User: What surface does this nanobody cover on its target, a GYD domain-containing protein from Alphaproteobacteria?

Target sequence: MHKYVVLGKTSKEFSSSMVSKPQNRKEIVAPFVESLGGNLLEMLYLNHPEISAVAILEGPNDEAVASMTGIIKASGMFDDLNWYRAFDSGELKQIYEVASTKMTEYVSARSFVEND

Starting nanobody sequence: EVQLVESGGGVVQPGRSLRLSCAASGFTLGIFGMHWVRQAPGKGLEWIGNIVLGGKTYYNPSLKSLVTISRDDSTNTLYLQMNSLRAEDTAIYYCARDYFPFGWTPNPDLDFGSWGKGTLVTVSS

A model of the two together, with the target as the first chain:
Amino acid sequence: MHKYVVLGKTSKEFSSSMVSKPQNRKEIVAPFVESLGGNLLEMLYLNHPEISAVAILEGPNDEAVASMTGIIKASGMFDDLNWYRAFDSGELKQIYEVASTKMTEYVSARSFVEND
Amino acid sequence: EVQLVESGGGVVQPGRSLRLSCAASGFTLGIFGMHWVRQAPGKGLEWIGNIVLGGKTYYNPSLKSLVTISRDDSTNTLYLQMNSLRAEDTAIYYCARDYFPFGWTPNPDLDFGSWGKGTLVTVSS
């Protein structure tokens, strides 16, 4: 399971619908996310002109998350909706451990080539 | 803009069948719960049924054997097939869309985000 952040700009229709029939959108969307193999961890809404919705979810792969967001984007409830693969702090440390090892190997290989 | 336009109404003899259409524009029909509702002269609104994401349908139990709801995603069109029509089926028939996608279950207060203007069906001998 991979972590993802979804950033969206809610549309005028989203706001109009919420005023007319308020809903807890996390409760309604969570079963949809689960049906595609994911897990919806958080849904947050921001007072920001370009990013008014943030979701944190887990998904099995990029294709599943792209499909989820594609369906949601087709609803017209978002003017913009993008997903991003995310890494927690431990995962980020592991990524840079690999980078550190590769940097050392590069330096060693270059020193070998130049010692002639 | 979200628009719903019903068609296919008219005068029909008892015992006949009729198929109504609801052309949707401004949104992808198949990801919203879509409903058919009717209003007989001098009566309140009566929910007929719906179709939701995935194609599952739910019907008013009193009408279940007489109606079929379907959709064509390629033409963004919702259908209501009515069979064995009776005089009491005379009504204005509306299609309606939920406020949000992933609409679920009966909406007993019949409070929908968008409505068509309706199409009149008159069942007359």

Model: The site is mostly helical, with a few loop residues, and mixes hydrophobic side chains with polar and charged ones. All structures and binding effects here are computed predictions that only experiments could confirm. Residues are numbered sequentially along each chain, without an antibody scheme. Each mutant is compared with the working design, the best one so far.

User: What does Pro101→Ala do in the binder's CDR3 loop?

Model: It is predicted to destabilize the complex, so proline stays. Neither the starting design nor the mutant can be placed reliably on the target, so contacts offer no explanation. Proline restricts the backbone, and alanine may leave the loop too flexible.

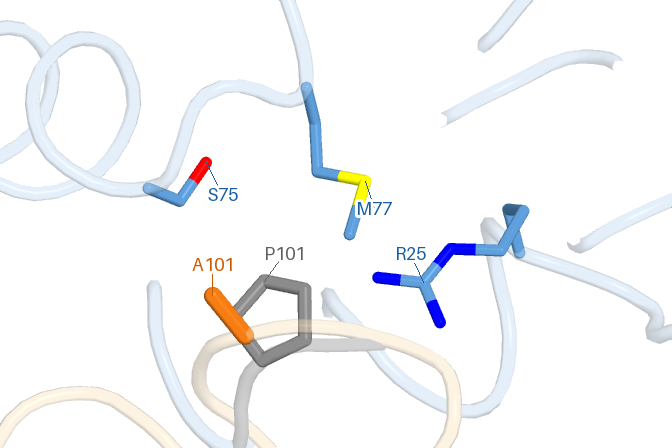
Pro101→Ala is shown with the old side chain in gray, the new one in orange, and target Arg25, Ser75 and Met77 in blue. In every panel, a dashed line is a polar contact in that particular model; some don't hold up in repeat predictions, and the text doesn't count them.

User: What about Asp111→Met, also in CDR3?

Model: Predicted stability is about the same, and aspartate is kept. This trades a negative charge for a flexible hydrophobic side chain, but the binding geometry remains uncertain with either.

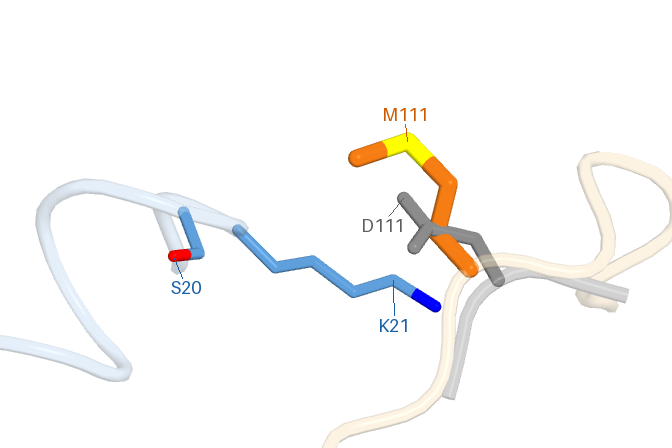
Asp111→Met is shown with target Ser20 and Lys21.

User: And Leu53→Phe in CDR2?

Model: This mutation is predicted to stabilize the complex and enters the working design. The binder, previously hard to place, now adopts a well-defined position, with its Phe53 against target Phe32. The broad aromatic ring plausibly meets the target's ring better than a branched leucine can.

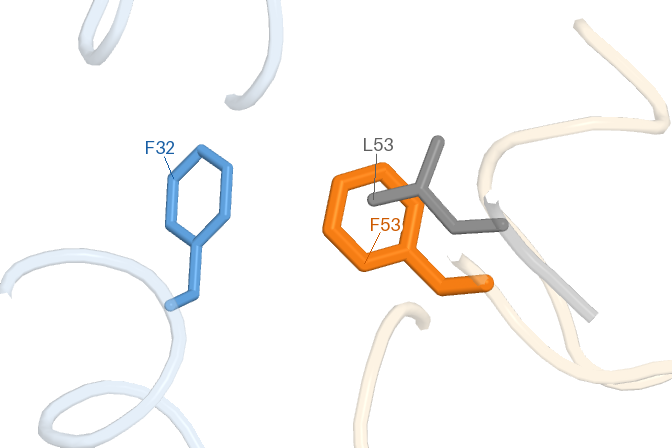
Leu53→Phe is shown with target Phe32.

User: How does Trp104→Gln in CDR3 fare?

Model: The complex is predicted to be more stable, so glutamine is carried forward. The tryptophan has no consistent partner on the target, and the glutamine only grazes target Pro31. Elsewhere, binder Asp111 gains contact with target Lys21. The benefit may therefore be indirect, with the loop settling better once a bulky, unengaged ring is gone.

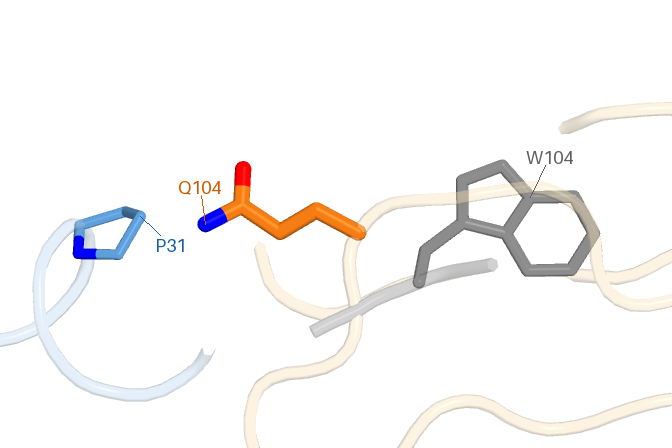
Trp104→Gln is shown with target Pro31.

User: What happens with Ile31→Gly in CDR1?

Model: It is predicted to destabilize the complex severely and is dropped. Binder Ile31 rests against target Ile71 and Ser75, whereas the mutant can no longer be positioned with confidence. Glycine removes that packing surface and also frees the backbone, and either could contribute.

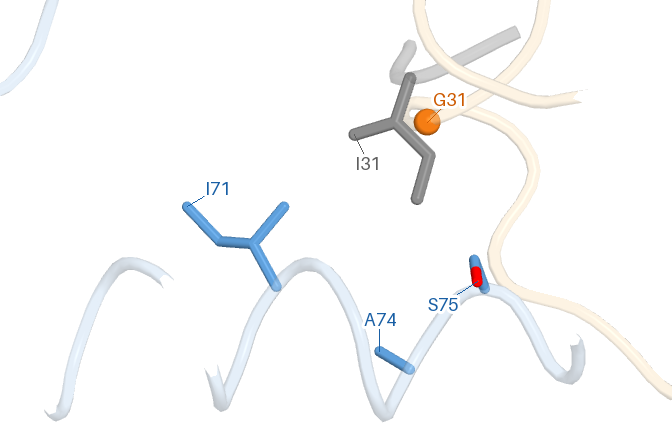
Ile31→Gly is shown with target Ile71, Ala74 and Ser75.

User: What is the effect of Asp109→Glu in CDR3?

Model: Destabilization is predicted, so the working design retains aspartate. Binder Asp109 forms a salt bridge with target Lys21. Glutamate finds no lasting partner, and binder Asp111 loses its contact with that lysine too. Since the charge is unchanged, the extra methylene group probably spoils the geometry.

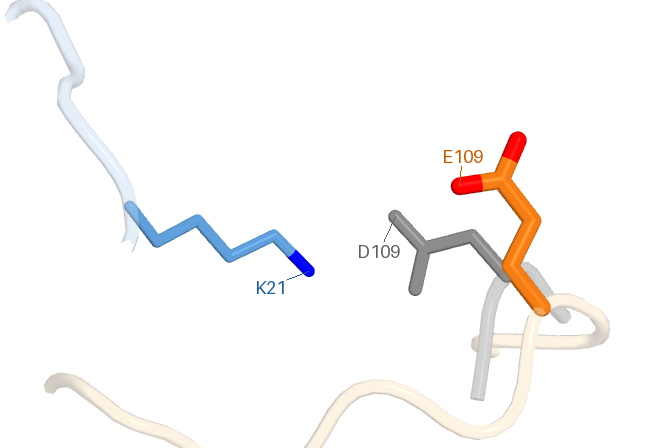
Asp109→Glu is shown with target Lys21.

User: Back in CDR1, what about Ile31→Leu?

Model: Leucine is predicted to stabilize the complex and joins the working design. In this mutant it keeps isoleucine's contacts with target Ile71 and Ser75 and also reaches Ala74. The two side chains are the same size, so leucine's different branching seems to fit this helix better. Together with the glycine result, this suggests that both hydrophobic bulk and shape matter here.

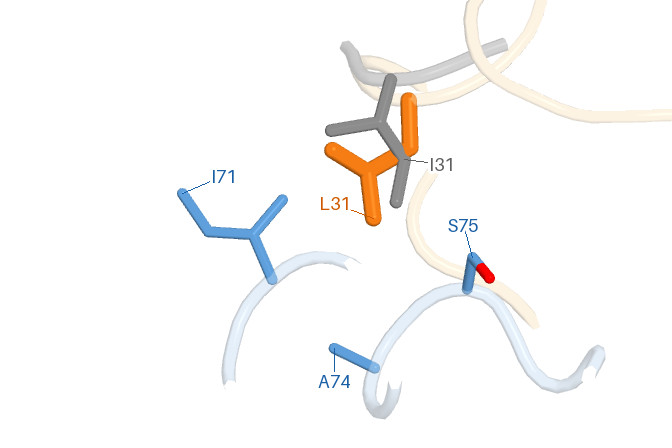
Ile31→Leu is shown with target Ile71, Ala74 and Ser75.

User: What does Gly103→Asp do in CDR3?

Model: It is predicted to stabilize the complex, and it is adopted. Glycine only brushes target Ile28, while aspartate packs against it and hydrogen-bonds to target Gln23. The gain likely comes from giving a nearly idle position a side chain whose carboxylate can accept a hydrogen bond.

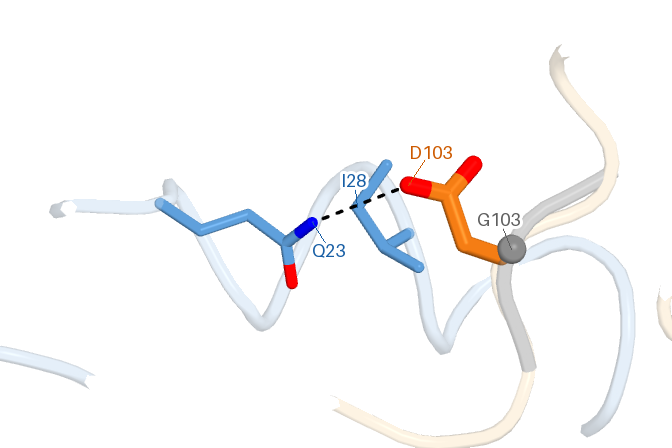
Gly103→Asp is shown with target Gln23 and Ile28.

User: And Phe100→Ile in the same loop?

Model: The prediction is a less stable complex, so phenylalanine remains. Binder Phe100 lies against target Phe14, Ser17, Met18, Gln23, Arg25 and Met77. Isoleucine holds on to only Ser17, Met18 and Arg25. Although hydrophobic, it apparently lacks the ring's reach across this patch.

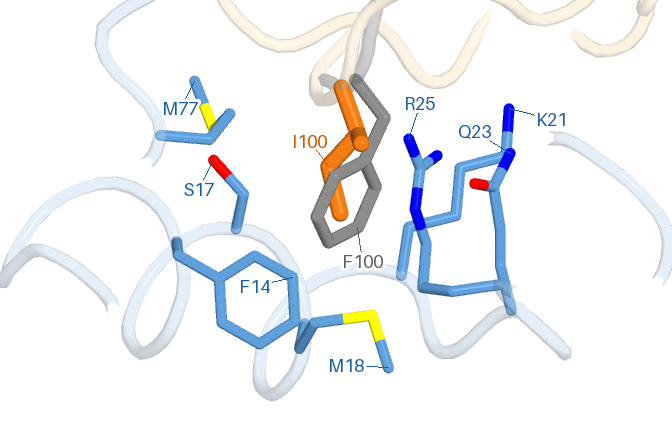
Phe100→Ile is shown with target residues including Phe14, Ser17, Met18, Gln23, Arg25 and Met77.

User: How does Phe102→Glu in CDR3 compare?

Model: This mutation is predicted to destabilize the complex and is set aside. Binder Phe102 nestles among target Phe32, Ile71, Ile72 and Ser75. Glutamate still touches target Phe32 and gains a salt bridge with Arg25, but loses the rest. The new charge pair seems insufficient to repay the lost hydrophobic packing.

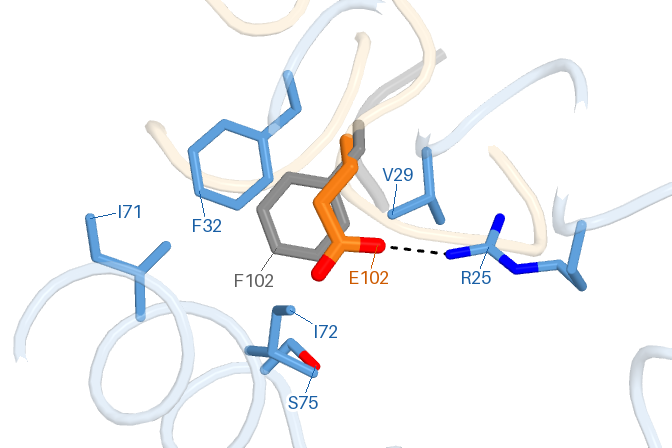
Phe102→Glu is shown with target Arg25, Val29, Phe32, Ile71, Ile72 and Ser75.

User: What about Phe100→Val in CDR3?

Model: Valine is predicted to destabilize the complex, leaving the working design unchanged. Of the ring's partners on the target, only Gln23 and Arg25 remain, while Ser17 and the hydrophobic Phe14, Met18 and Met77 are lost. As with isoleucine, a smaller, branched side chain appears unable to fill the space.

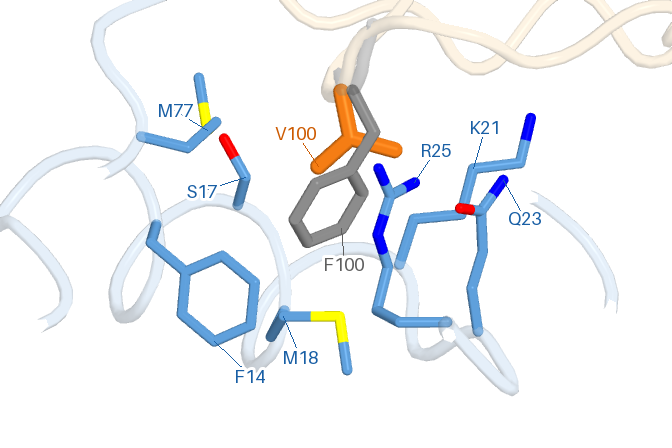
Phe100→Val is shown with target residues including Phe14, Met18, Gln23, Arg25 and Met77.

User: What comes of Phe32→Tyr in the binder's CDR1?

Model: It is predicted to be roughly neutral, so phenylalanine is retained. Either ring sits against target Met77, and tyrosine adds a hydrogen bond to the backbone of target Ser75. That bond may merely offset the cost of taking the polar groups away from water.

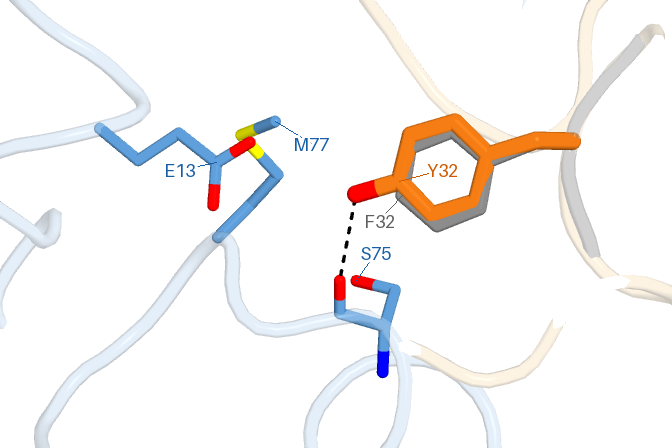
Binder Phe32→Tyr is shown with target Glu13, Ser75 and Met77.

User: And Leu29→Ile in CDR1?

Model: The complex is predicted to be about as stable as before, and leucine stays. Neither side chain makes persistent contact with the target, which probably explains why the change in branching matters little here.

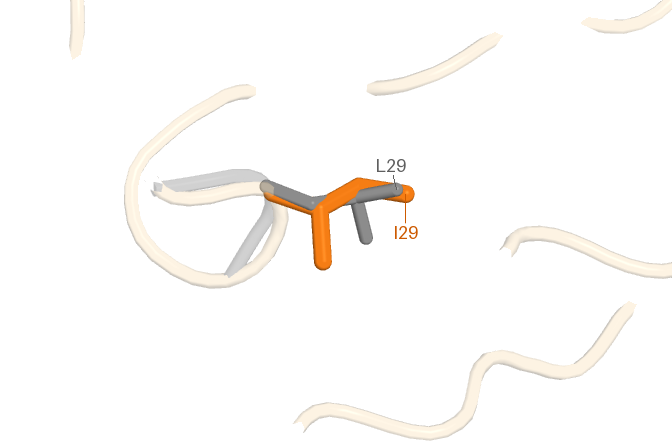
Leu29→Ile is shown, with no target residue near enough to draw.

User: How does Tyr99→Asn in CDR3 fare?

Model: A large destabilization is predicted, so tyrosine is kept. Binder Tyr99 hydrogen-bonds through its backbone to target Ser17 and packs against Ser17, Ser20 and Lys21. Asparagine preserves the hydrogen bond and the lysine contact but loses the packing on both serines. This suggests that the ring's broad surface matters, even against polar residues.

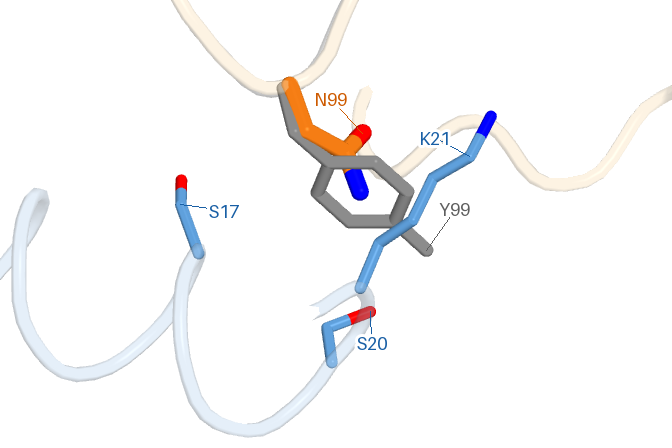
Tyr99→Asn is shown with target Ser17, Ser20 and Lys21.

User: What does Pro101→Arg do in CDR3?

Model: It is predicted to destabilize the complex greatly and is not carried forward. In the working design, Pro101 contacts target Ser75 and Met77 while its backbone hydrogen-bonds to target Arg25. The mutant has no dependable binding geometry, so any explanation is tentative. Arginine may crowd the site or repel target Arg25, and, like alanine, it gives up proline's backbone restraint.

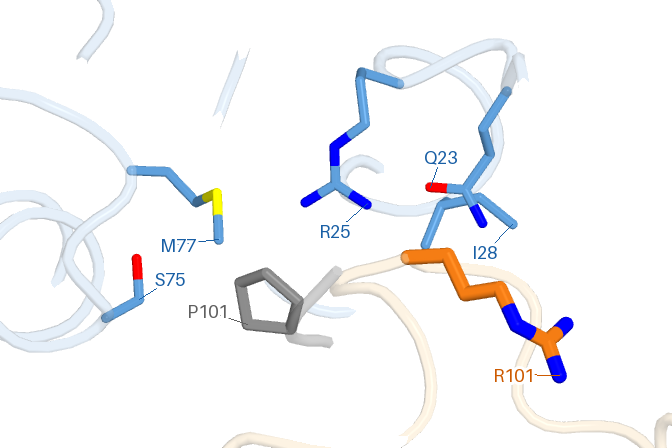
Pro101→Arg is laid onto the working design's pose, with target Gln23, Arg25, Ile28, Ser75 and Met77.

User: Which design is best overall?

Model: The one combining Ile31→Leu, Leu53→Phe, Gly103→Asp and Trp104→Gln. It is predicted to form a far more stable complex than the starting design, and its interface is modelled with confidence.

Final sequence: EVQLVESGGGVVQPGRSLRLSCAASGFTLGLFGMHWVRQAPGKGLEWIGNIVFGGKTYYNPSLKSLVTISRDDSTNTLYLQMNSLRAEDTAIYYCARDYFPFDQTPNPDLDFGSWGKGTLVTVSS

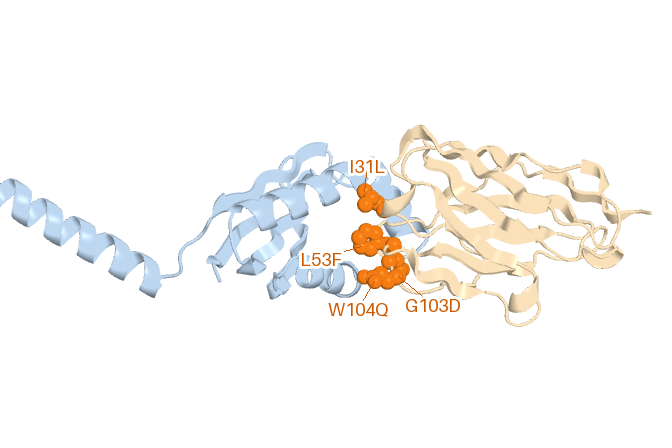
The whole final complex is shown with the target in pale blue, the binder in pale orange, and side chains that differ from the start as orange spheres.

User: What does this target want from a binder?

Model: The predictions favor a CDR3 core built from rings. Binder Tyr99 covers target Ser17, Ser20 and Lys21, binder Phe100 spans the patch around target Phe14, Met18 and Met77, and binder Phe102 meets target Phe32, Ile71 and Ile72. Between them, proline is preferred at position 101, probably for both its packing and its rigidity.

Around that core, they favor leucine at binder position 31, against target Ala74 and Ser75, and phenylalanine at 53, against target Phe32. Binder position 32 accepts phenylalanine or tyrosine, and glutamine suits the peripheral position 104 better than tryptophan. Aspartates supply polar links, from binder 103 to target Gln23 and from binder 109 to target Lys21, which binder Asp111 also contacts.

The predictions argue against shrinking the core aromatics, replacing the proline, removing the side chain at 31, lengthening the acid at 109, or trading hydrophobic packing at 102 for a salt bridge.